Target, a bacterial acylphosphatase: MIAYRIKVTGRVQGVFFRASTKEKAEDLGIKGLVRNESDGSVLIEAEGEEVLMQEFIEWCQEGPLMARVDHIEKEKIPAQHFESFRVTY

Starting design, a 77-residue minibinder: QEYYDDGESEEAFELAKEYGKKLKKVKTLKQARKLMELARKKHPDIYKAIAEKLLNKKDKLPFVDPEFEKEGKEALQ

A model of the two together, with the target as the first chain:
């Protein structure tokens, strides 16, 4: 079990990023949350199995078709014990 | 509805996902041109997104040539 806080910067809001992130996380069995930030970024907190988390982070570097991801910033965090993956505000 | 941004719809999301899957299967220049042409006439926003991804792939498509890059750059204008 490993957990990260991920900040995604670029053209990432209004491009289905949050919906796509939830779908991808559920496919990989990853729990957490995703939200839009007021500075135009997308914030993700995610936890799951280490190998699947690596796949998830790699996906975040590209995002969905309509997104242009310019940069991601990740920080290892303590496990939060999320019960699901949720879109929040 | 609950997990879409303003101006997003489930129909638009499903369409974008469909084209995203098609793009991941592209392995040749001919396939890339065919996919872009399919999107150009019907879905200009998807066409621009595909062009952007293809131009930014750098190391994923071993067949990029100057004519294709020109077409991609024109699509982004």
């Amino acid at each position: 079990m490993i957990a990260y806080r991920i900040k995604v910067t670029g053209r990432v809001q209004g491009v289905f990023f949050r919906a796509s992130t939830k779908e991808k996380a559920e496919d990989l069995g990853i729990k957490g949350l995703v939200r839009n930030e007021s500075d135009g970024s997308v914030l993700i907190e995610a936890e799951g199995e280490e190998v699947l988390m690596q796949e998830f982070i790699e996906w975040c570097q590209e995002g969905p078709l309509m997104a242009r991801v310019d940069h991601i910033e990740k920080e290892k965090i303590p496990a939060q014990h999320f019960e699901s993956f949720r879109v929040t505000y | 509805q609950e997990y879409y941004d303003d101006g997003e719809s489930e129909e638009a999301f499903e369409l974008a996902k469909e084209y995203g899957k098609k793009l991941k299967k592209v392995k040749t220049l001919k396939q890339a041109r065919k996919l872009m042409e399919l999107a150009r006439k019907k879905h200009p926003d998807i066409y621009k997104a595909i062009a952007e991804k293809l131009l930014n792939k750098k190391d994923k498509l071993p067949f990029v040539d100057p004519e294709f890059e020109k077409e991609g750059k024109e699509a982004l204008q």

The site included the target's G14–F16 loop, the helix carrying R18 to E23, the stretch from E62 to V69, and nearby R11, N36, V87 and Y89. The binder met it with its N-terminal loop and first and third helices. All structures and binding changes described here were predicted by computation, and none was measured.

## Mutant 1: D5E and N56Q

Binder D5 formed a salt bridge with target R18 and hydrogen bonds to N36 and the G14 backbone, while binder N56 had no stable contact. The mutant was predicted to bind better than the start and became the baseline. E5 kept those bonds and also packed against R18, and Q56 hydrogen-bonded to the target's V69 backbone. Each side chain gained one methylene, so extra reach probably helped, though the credit could not be divided.

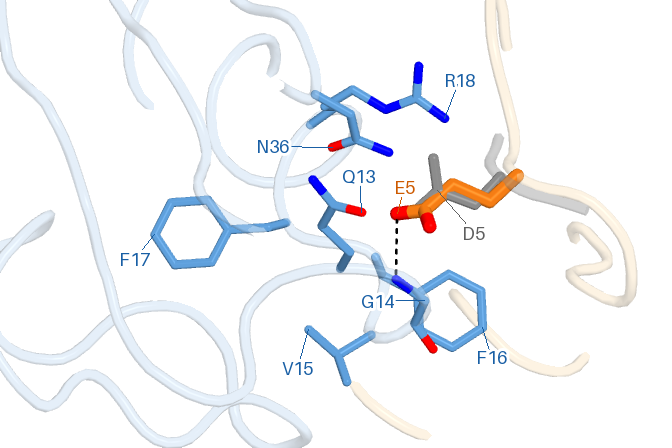
D5E near target G14, R18 and N36, with the old side chain gray, the new one orange and target residues blue. Each close-up shows one of several predicted models, with close polar atoms joined by dashes; the text goes by what most predictions agree on, which may be fewer bonds.

## Mutant 2: F13N and E52G

Binder F13, in the first helix, lay against target F16, A19 and S20; E52, in the third, paired with target R11 and R68. These mutations appeared to impair predicted binding severely. N13 reached only F16, and G52 made no lasting contact. Lost nonpolar packing, lost charge pairing or both could have been responsible.

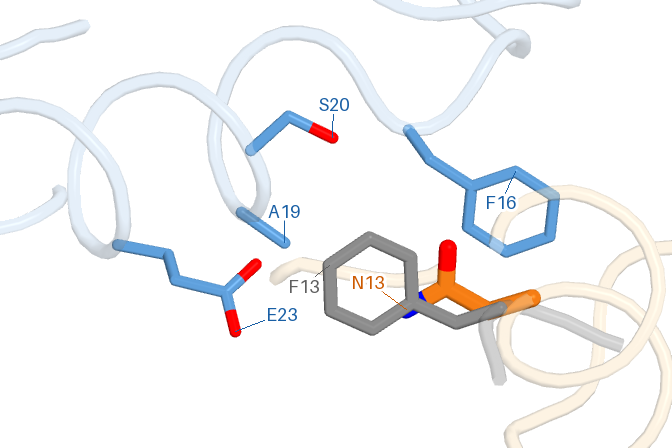
F13N beside target F16, A19, S20 and E23.

## Mutant 3: Y4F and G72L

Binder Y4 packed against target F16 from the N-terminal loop, and G72, in the fourth helix, had no regular contact. Modelled binding came out stronger than the baseline's, so both mutations were carried forward into a new baseline. F4 still met F16 and L72 stayed off the target, leaving the gain unexplained by contacts. Leucine might have steadied the helix, or removing the hydroxyl might have suited the nonpolar neighbor.

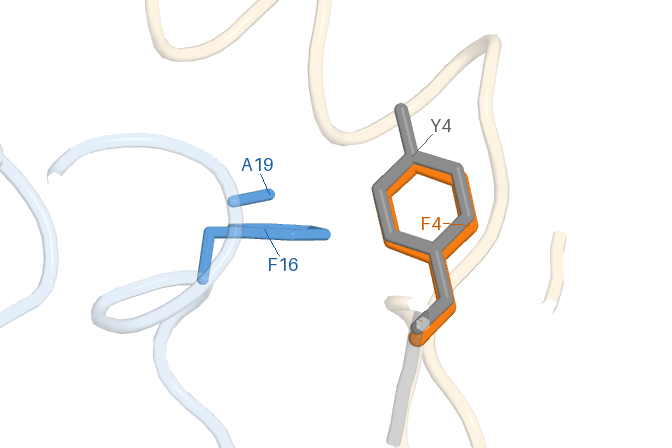
Y4F beside target F16 and A19.

## Mutant 4: F13A and K57Q

Binder F13 covered target F16, A19 and S20, and K57, in the third helix, formed a salt bridge with target E62. With these mutations, predicted binding weakened sharply. A13 touched only F16, which binder A12 no longer met, and Q57 kept a neutral hydrogen bond to E62. Shrinking residue 13 was again a suspect, alongside the lost charge.

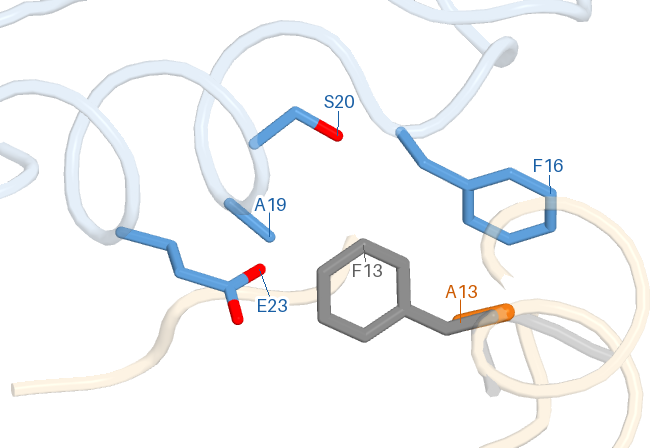
F13A beside target F16, A19, S20 and E23.

## Mutant 5: E2N and E5F

Binder E2 made a backbone hydrogen bond to target Y89, and E5 engaged target G14, R18 and N36. The mutant showed essentially no change in computed affinity and was not adopted. Neither N2 nor F5 held a persistent contact. These loop bonds therefore seemed dispensable, however convincing they looked in the structure.

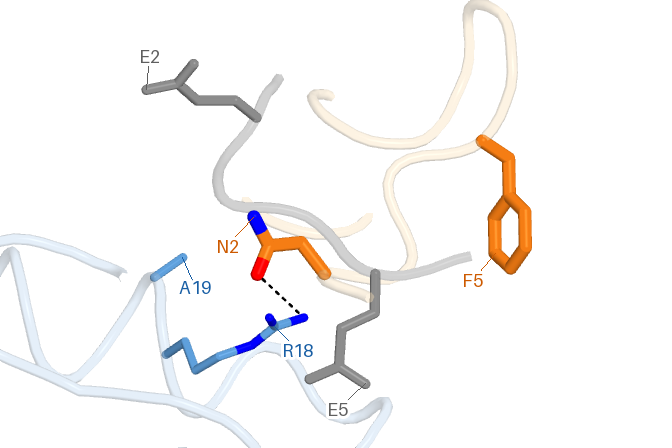
E5F and E2N near target R18 and A19, with the old binder overlaid on the new pose.

## Mutant 6: E2R and K17Y

Binder E2 bonded to target Y89, while K17, in the first helix, packed against target E23 and paired with its charge. The mutant was thought, from the model, to be less able to bind. Y17 retained only the packing, and R2 formed its own salt bridge to E23. A charge pair from a presumably mobile terminus may have been a poor substitute for one from a helix.

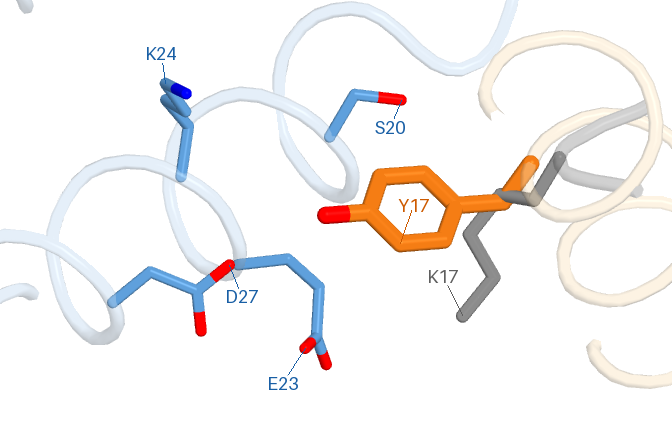
K17Y near target S20, E23, K24 and D27.

## Mutant 7: Y3M and E8R

Binder Y3 rested on target K22 and V87; E8 packed against target G14 and F16 and hydrogen-bonded to the V15 and F16 backbone. The mutations appeared to have little effect on predicted binding, and the baseline stood. Both new residues disengaged, and binder E5 lost its bonds to target G14 and N36. This again suggested that the loop contributed modestly.

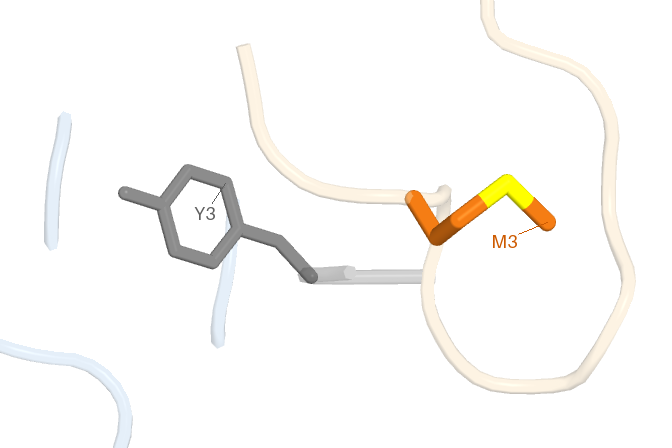
Y3M, with the old binder overlaid on the new pose and no target residue near enough to draw.

## Mutant 8: E8S and A16R

Binder E8 bonded to the target's V15 and F16 backbone, and A16, in the first helix, touched target F16 and M66. Computed binding was likely on a par with the baseline's, which was retained. S8 kept only packing against F16, while R16 preserved both of alanine's contacts. Arginine's flexible, nonpolar stem plausibly let it fit there.

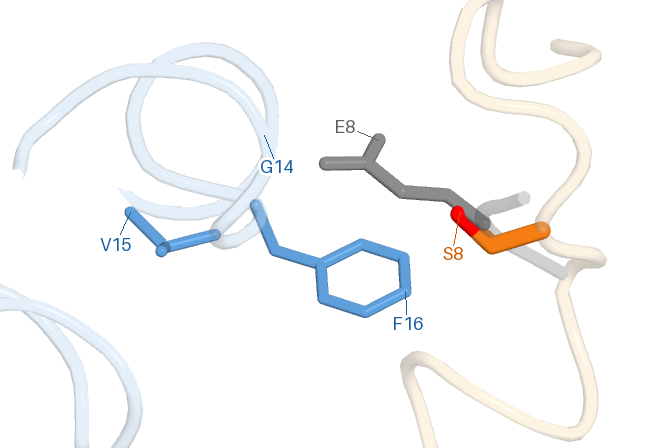
E8S beside target G14, V15 and F16.

## Mutant 9: E52K and K57S

Binder E52 and K57 formed salt bridges with target R11 and E62, respectively. With both replaced, modelled binding fell steeply. K52 put a positive charge near R11, and S57 lost touch with the target. Binder K53 and Q56 also lost backbone bonds to target P64 and V69. Repulsion and two missing charge pairs probably loosened the third helix's hold.

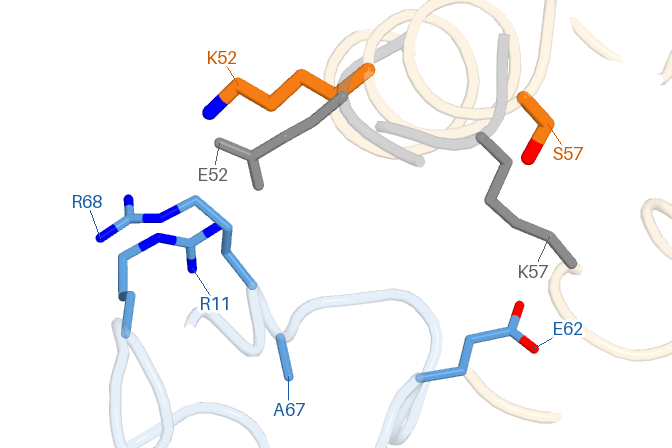
E52K and K57S near target R11, E62, A67 and R68.

## Mutant 10: K24R and A49D

Binder K24, in the first helix, had no consistent partner, and A49, in the third, sat against target L65 and M66. The mutant showed a large loss in predicted affinity. R24 gained a hydrogen bond to the target's G63 backbone, while D49 remained against L65 and M66. Pressing a carboxylate onto nonpolar side chains, at the expense of its hydration, was the likelier cause.

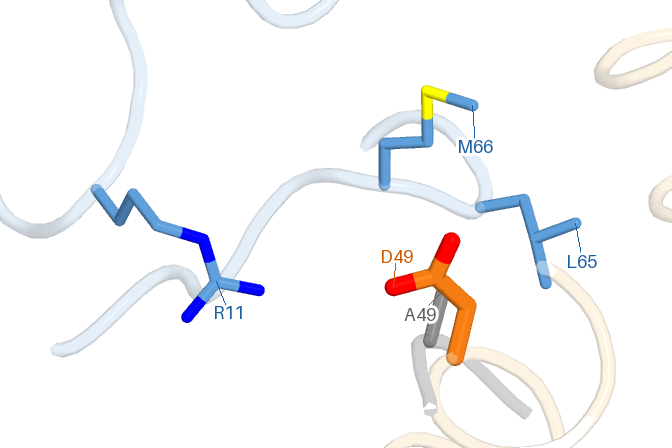
A49D beside target R11, L65 and M66.

## Mutant 11: E2L and F13Y

Binder E2 bonded to target Y89, and F13 spanned target F16, A19 and S20. The mutant was expected to bind about as well as the baseline, which stayed in place. L2 only grazed A19. Y13 kept the ring's packing and added hydrogen bonds to target E23 and the A19 backbone. Keeping the ring seemed sufficient, and the added bonds brought no evident benefit.

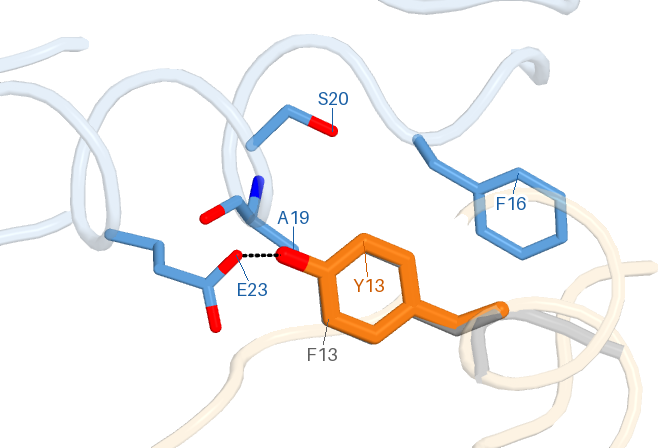
F13Y beside target F16, A19, S20 and E23.

## Mutant 12: E52D and Q56N

Binder E52 paired with target R11 and packed against R68, while Q56 bonded to the target's V69 backbone. Shortening both appeared to impair modelled binding. D52 kept the salt bridge but left R68, and N56 no longer reached V69. As in mutant 1, side-chain length seemed to matter even with the functional groups unchanged.

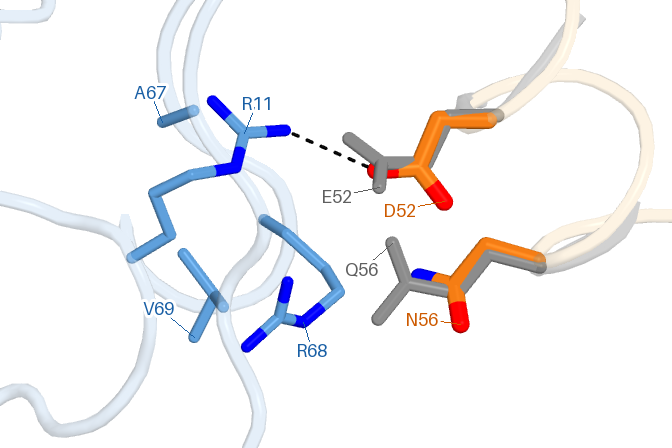
E52D and Q56N near target R11, A67, R68 and V69.

## Mutant 13: F13V and E52D

Binder F13 packed against target F16, A19 and S20, and E52 met target R11 and R68. Predicted binding was far weaker than the baseline's. D52 kept both contacts this time, but V13 touched only F16, and binder F4 and A12 came away from that ring. This pointed toward position 13, where valine probably offered too little surface, though aspartate may have contributed.

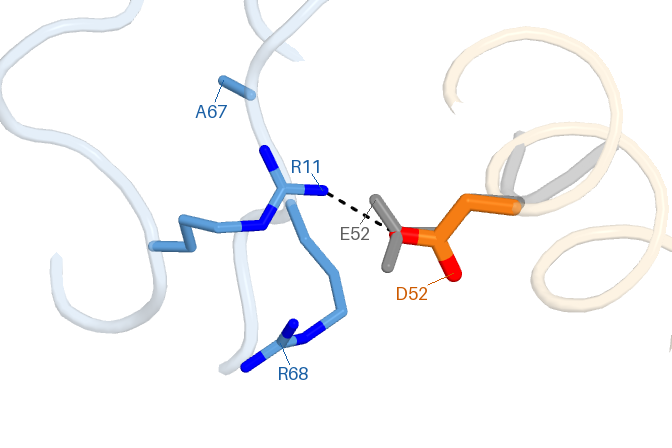
E52D beside target R11, A67 and R68.

## Mutant 14: G20L and E52F

Binder G20, in the first helix, just brushed target L65, and E52 paired with target R11. With these mutations, computed binding weakened greatly. L20 packed against L65 and F52 against target R68, but the salt bridge vanished, as did the bonds from binder K53 and Q56 to target P64 and V69. The added nonpolar contact apparently could not replace that polar network.

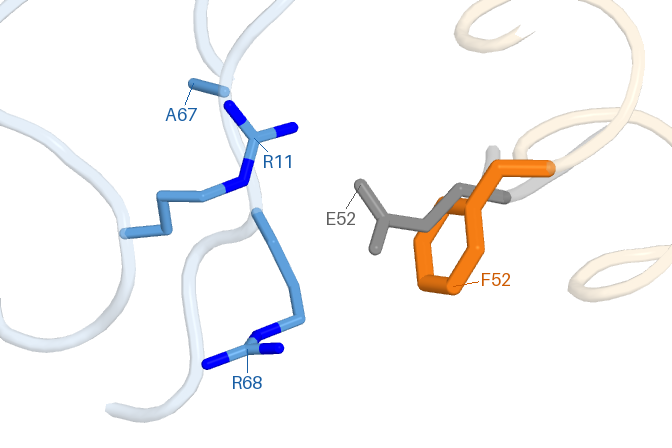
E52F beside target R11, A67 and R68.

## Mutant 15: E5Q and K17H

Binder E5 and K17 formed salt bridges with target R18 and E23, respectively. The mutant showed a loss in modelled affinity. Q5 disengaged, while H17 packed against E23 and hydrogen-bonded to it without a salt bridge. Because E5's contacts had been lost harmlessly in mutant 5, the missing charge at 17 was the stronger suspect.

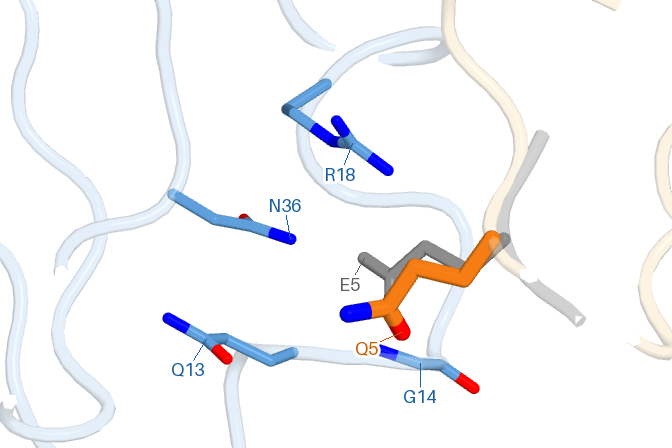
E5Q near target Q13, G14, R18 and N36.

## Mutant 16: Y19F and D45L

Binder Y19, in the first helix, made marginal contact with target L65, and D45, in the third, packed against target M66. The model suggested that this mutant was less able to bind. F19 remained marginal, L45 only skimmed M66, and binder I50 gained contact with L65. These small shifts did not clearly explain the decline.

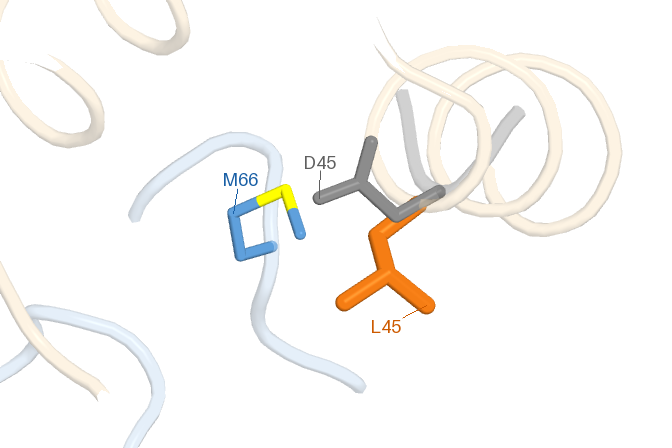
D45L beside target M66.

## Mutant 17: Y19I and E52W

Binder Y19 lightly touched target L65, and E52 engaged target R11 and R68. The mutations appeared to damage predicted binding badly. I19 packed against L65 and W52 against R68, but the R11 salt bridge was gone and binder K53 lost contacts with target E62 and P64. The resemblance to mutant 14 implicated the missing acid, without clearing Y19I.

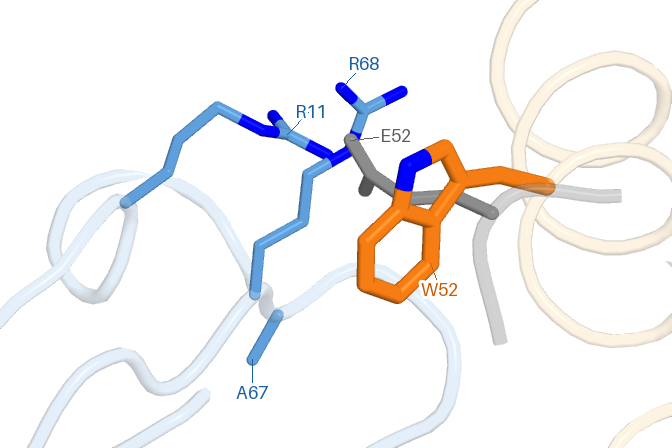
E52W beside target R11, A67 and R68.

## Mutant 18: F4L and L23Q

Binder F4 packed against target F16, and L23, in the first helix, grazed target L65. Expected binding was roughly equal to the baseline's, so neither mutation was kept. L4 made only glancing contacts and binder E5 and E8 each lost a hydrogen bond, while Q23 and binder I50 packed against L65. The loop's losses may have been minor, or offset by that packing.

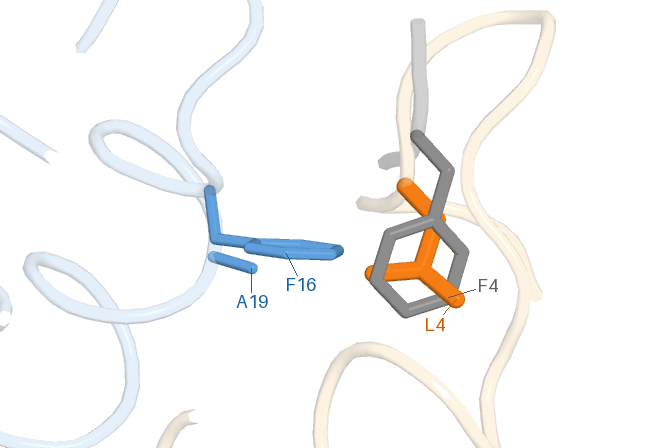
F4L beside target F16 and A19.

## Mutant 19: E8Q and D45S

Binder E8 bonded to the target's V15 and F16 backbone, and D45 lay against target M66. With these mutations, predicted binding held steady and the baseline remained. Q8 bonded to the target's G14 backbone instead and still touched F16, while S45 scarcely met M66. Neither acid seemed essential.

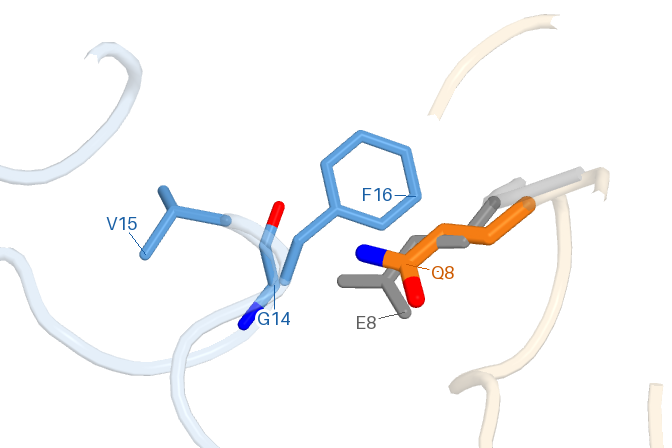
E8Q beside target G14, V15 and F16.

## What the target wanted

The best design was mutant 3, carrying Y4F, D5E, N56Q and G72L, and it was predicted to bind far better than the start, with a confidently modelled interface.

Its sequence: QEYFEDGESEEAFELAKEYGKKLKKVKTLKQARKLMELARKKHPDIYKAIAEKLLQKKDKLPFVDPEFEKELKEALQ

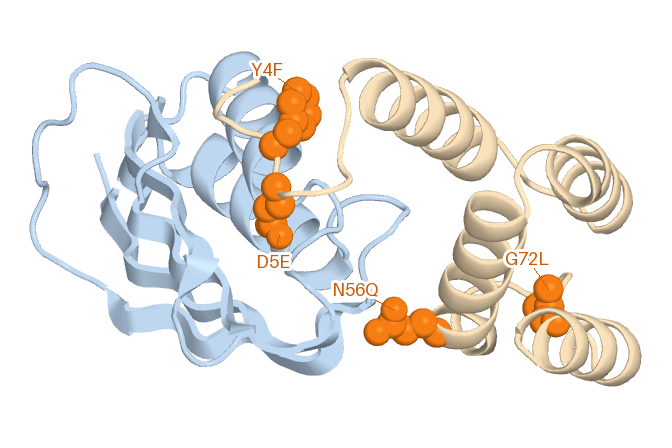
The final complex, with the target pale blue, the binder pale orange and side chains that differ from the start as orange spheres.

Mutations always came in pairs, so preferences at single positions remained inferences. The predictions most consistently favored an aromatic ring, phenylalanine or tyrosine, at binder position 13 over target F16, A19 and S20, and glutamate at 52 between target R11 and R68. Every mutant with a smaller residue at 13, or without an acid at 52, fared much worse.

They also favored lysine at binder 17 and 57, opposite target E23 and E62, glutamine at 56 to reach the target's V69 backbone, and a small nonpolar residue at 49 against target L65 and M66. Binder K53 bonded to the target's backbone at E62, P64 and A67 but was never varied. The binder's N-terminal loop was forgiving, although both gains included a mutation there.

The predictions argued against putting a positive charge beside target R11, placing an acid against L65 and M66, shortening the polar side chains at binder 52 and 56, or trading the helices' salt bridges for hydrophobic bulk.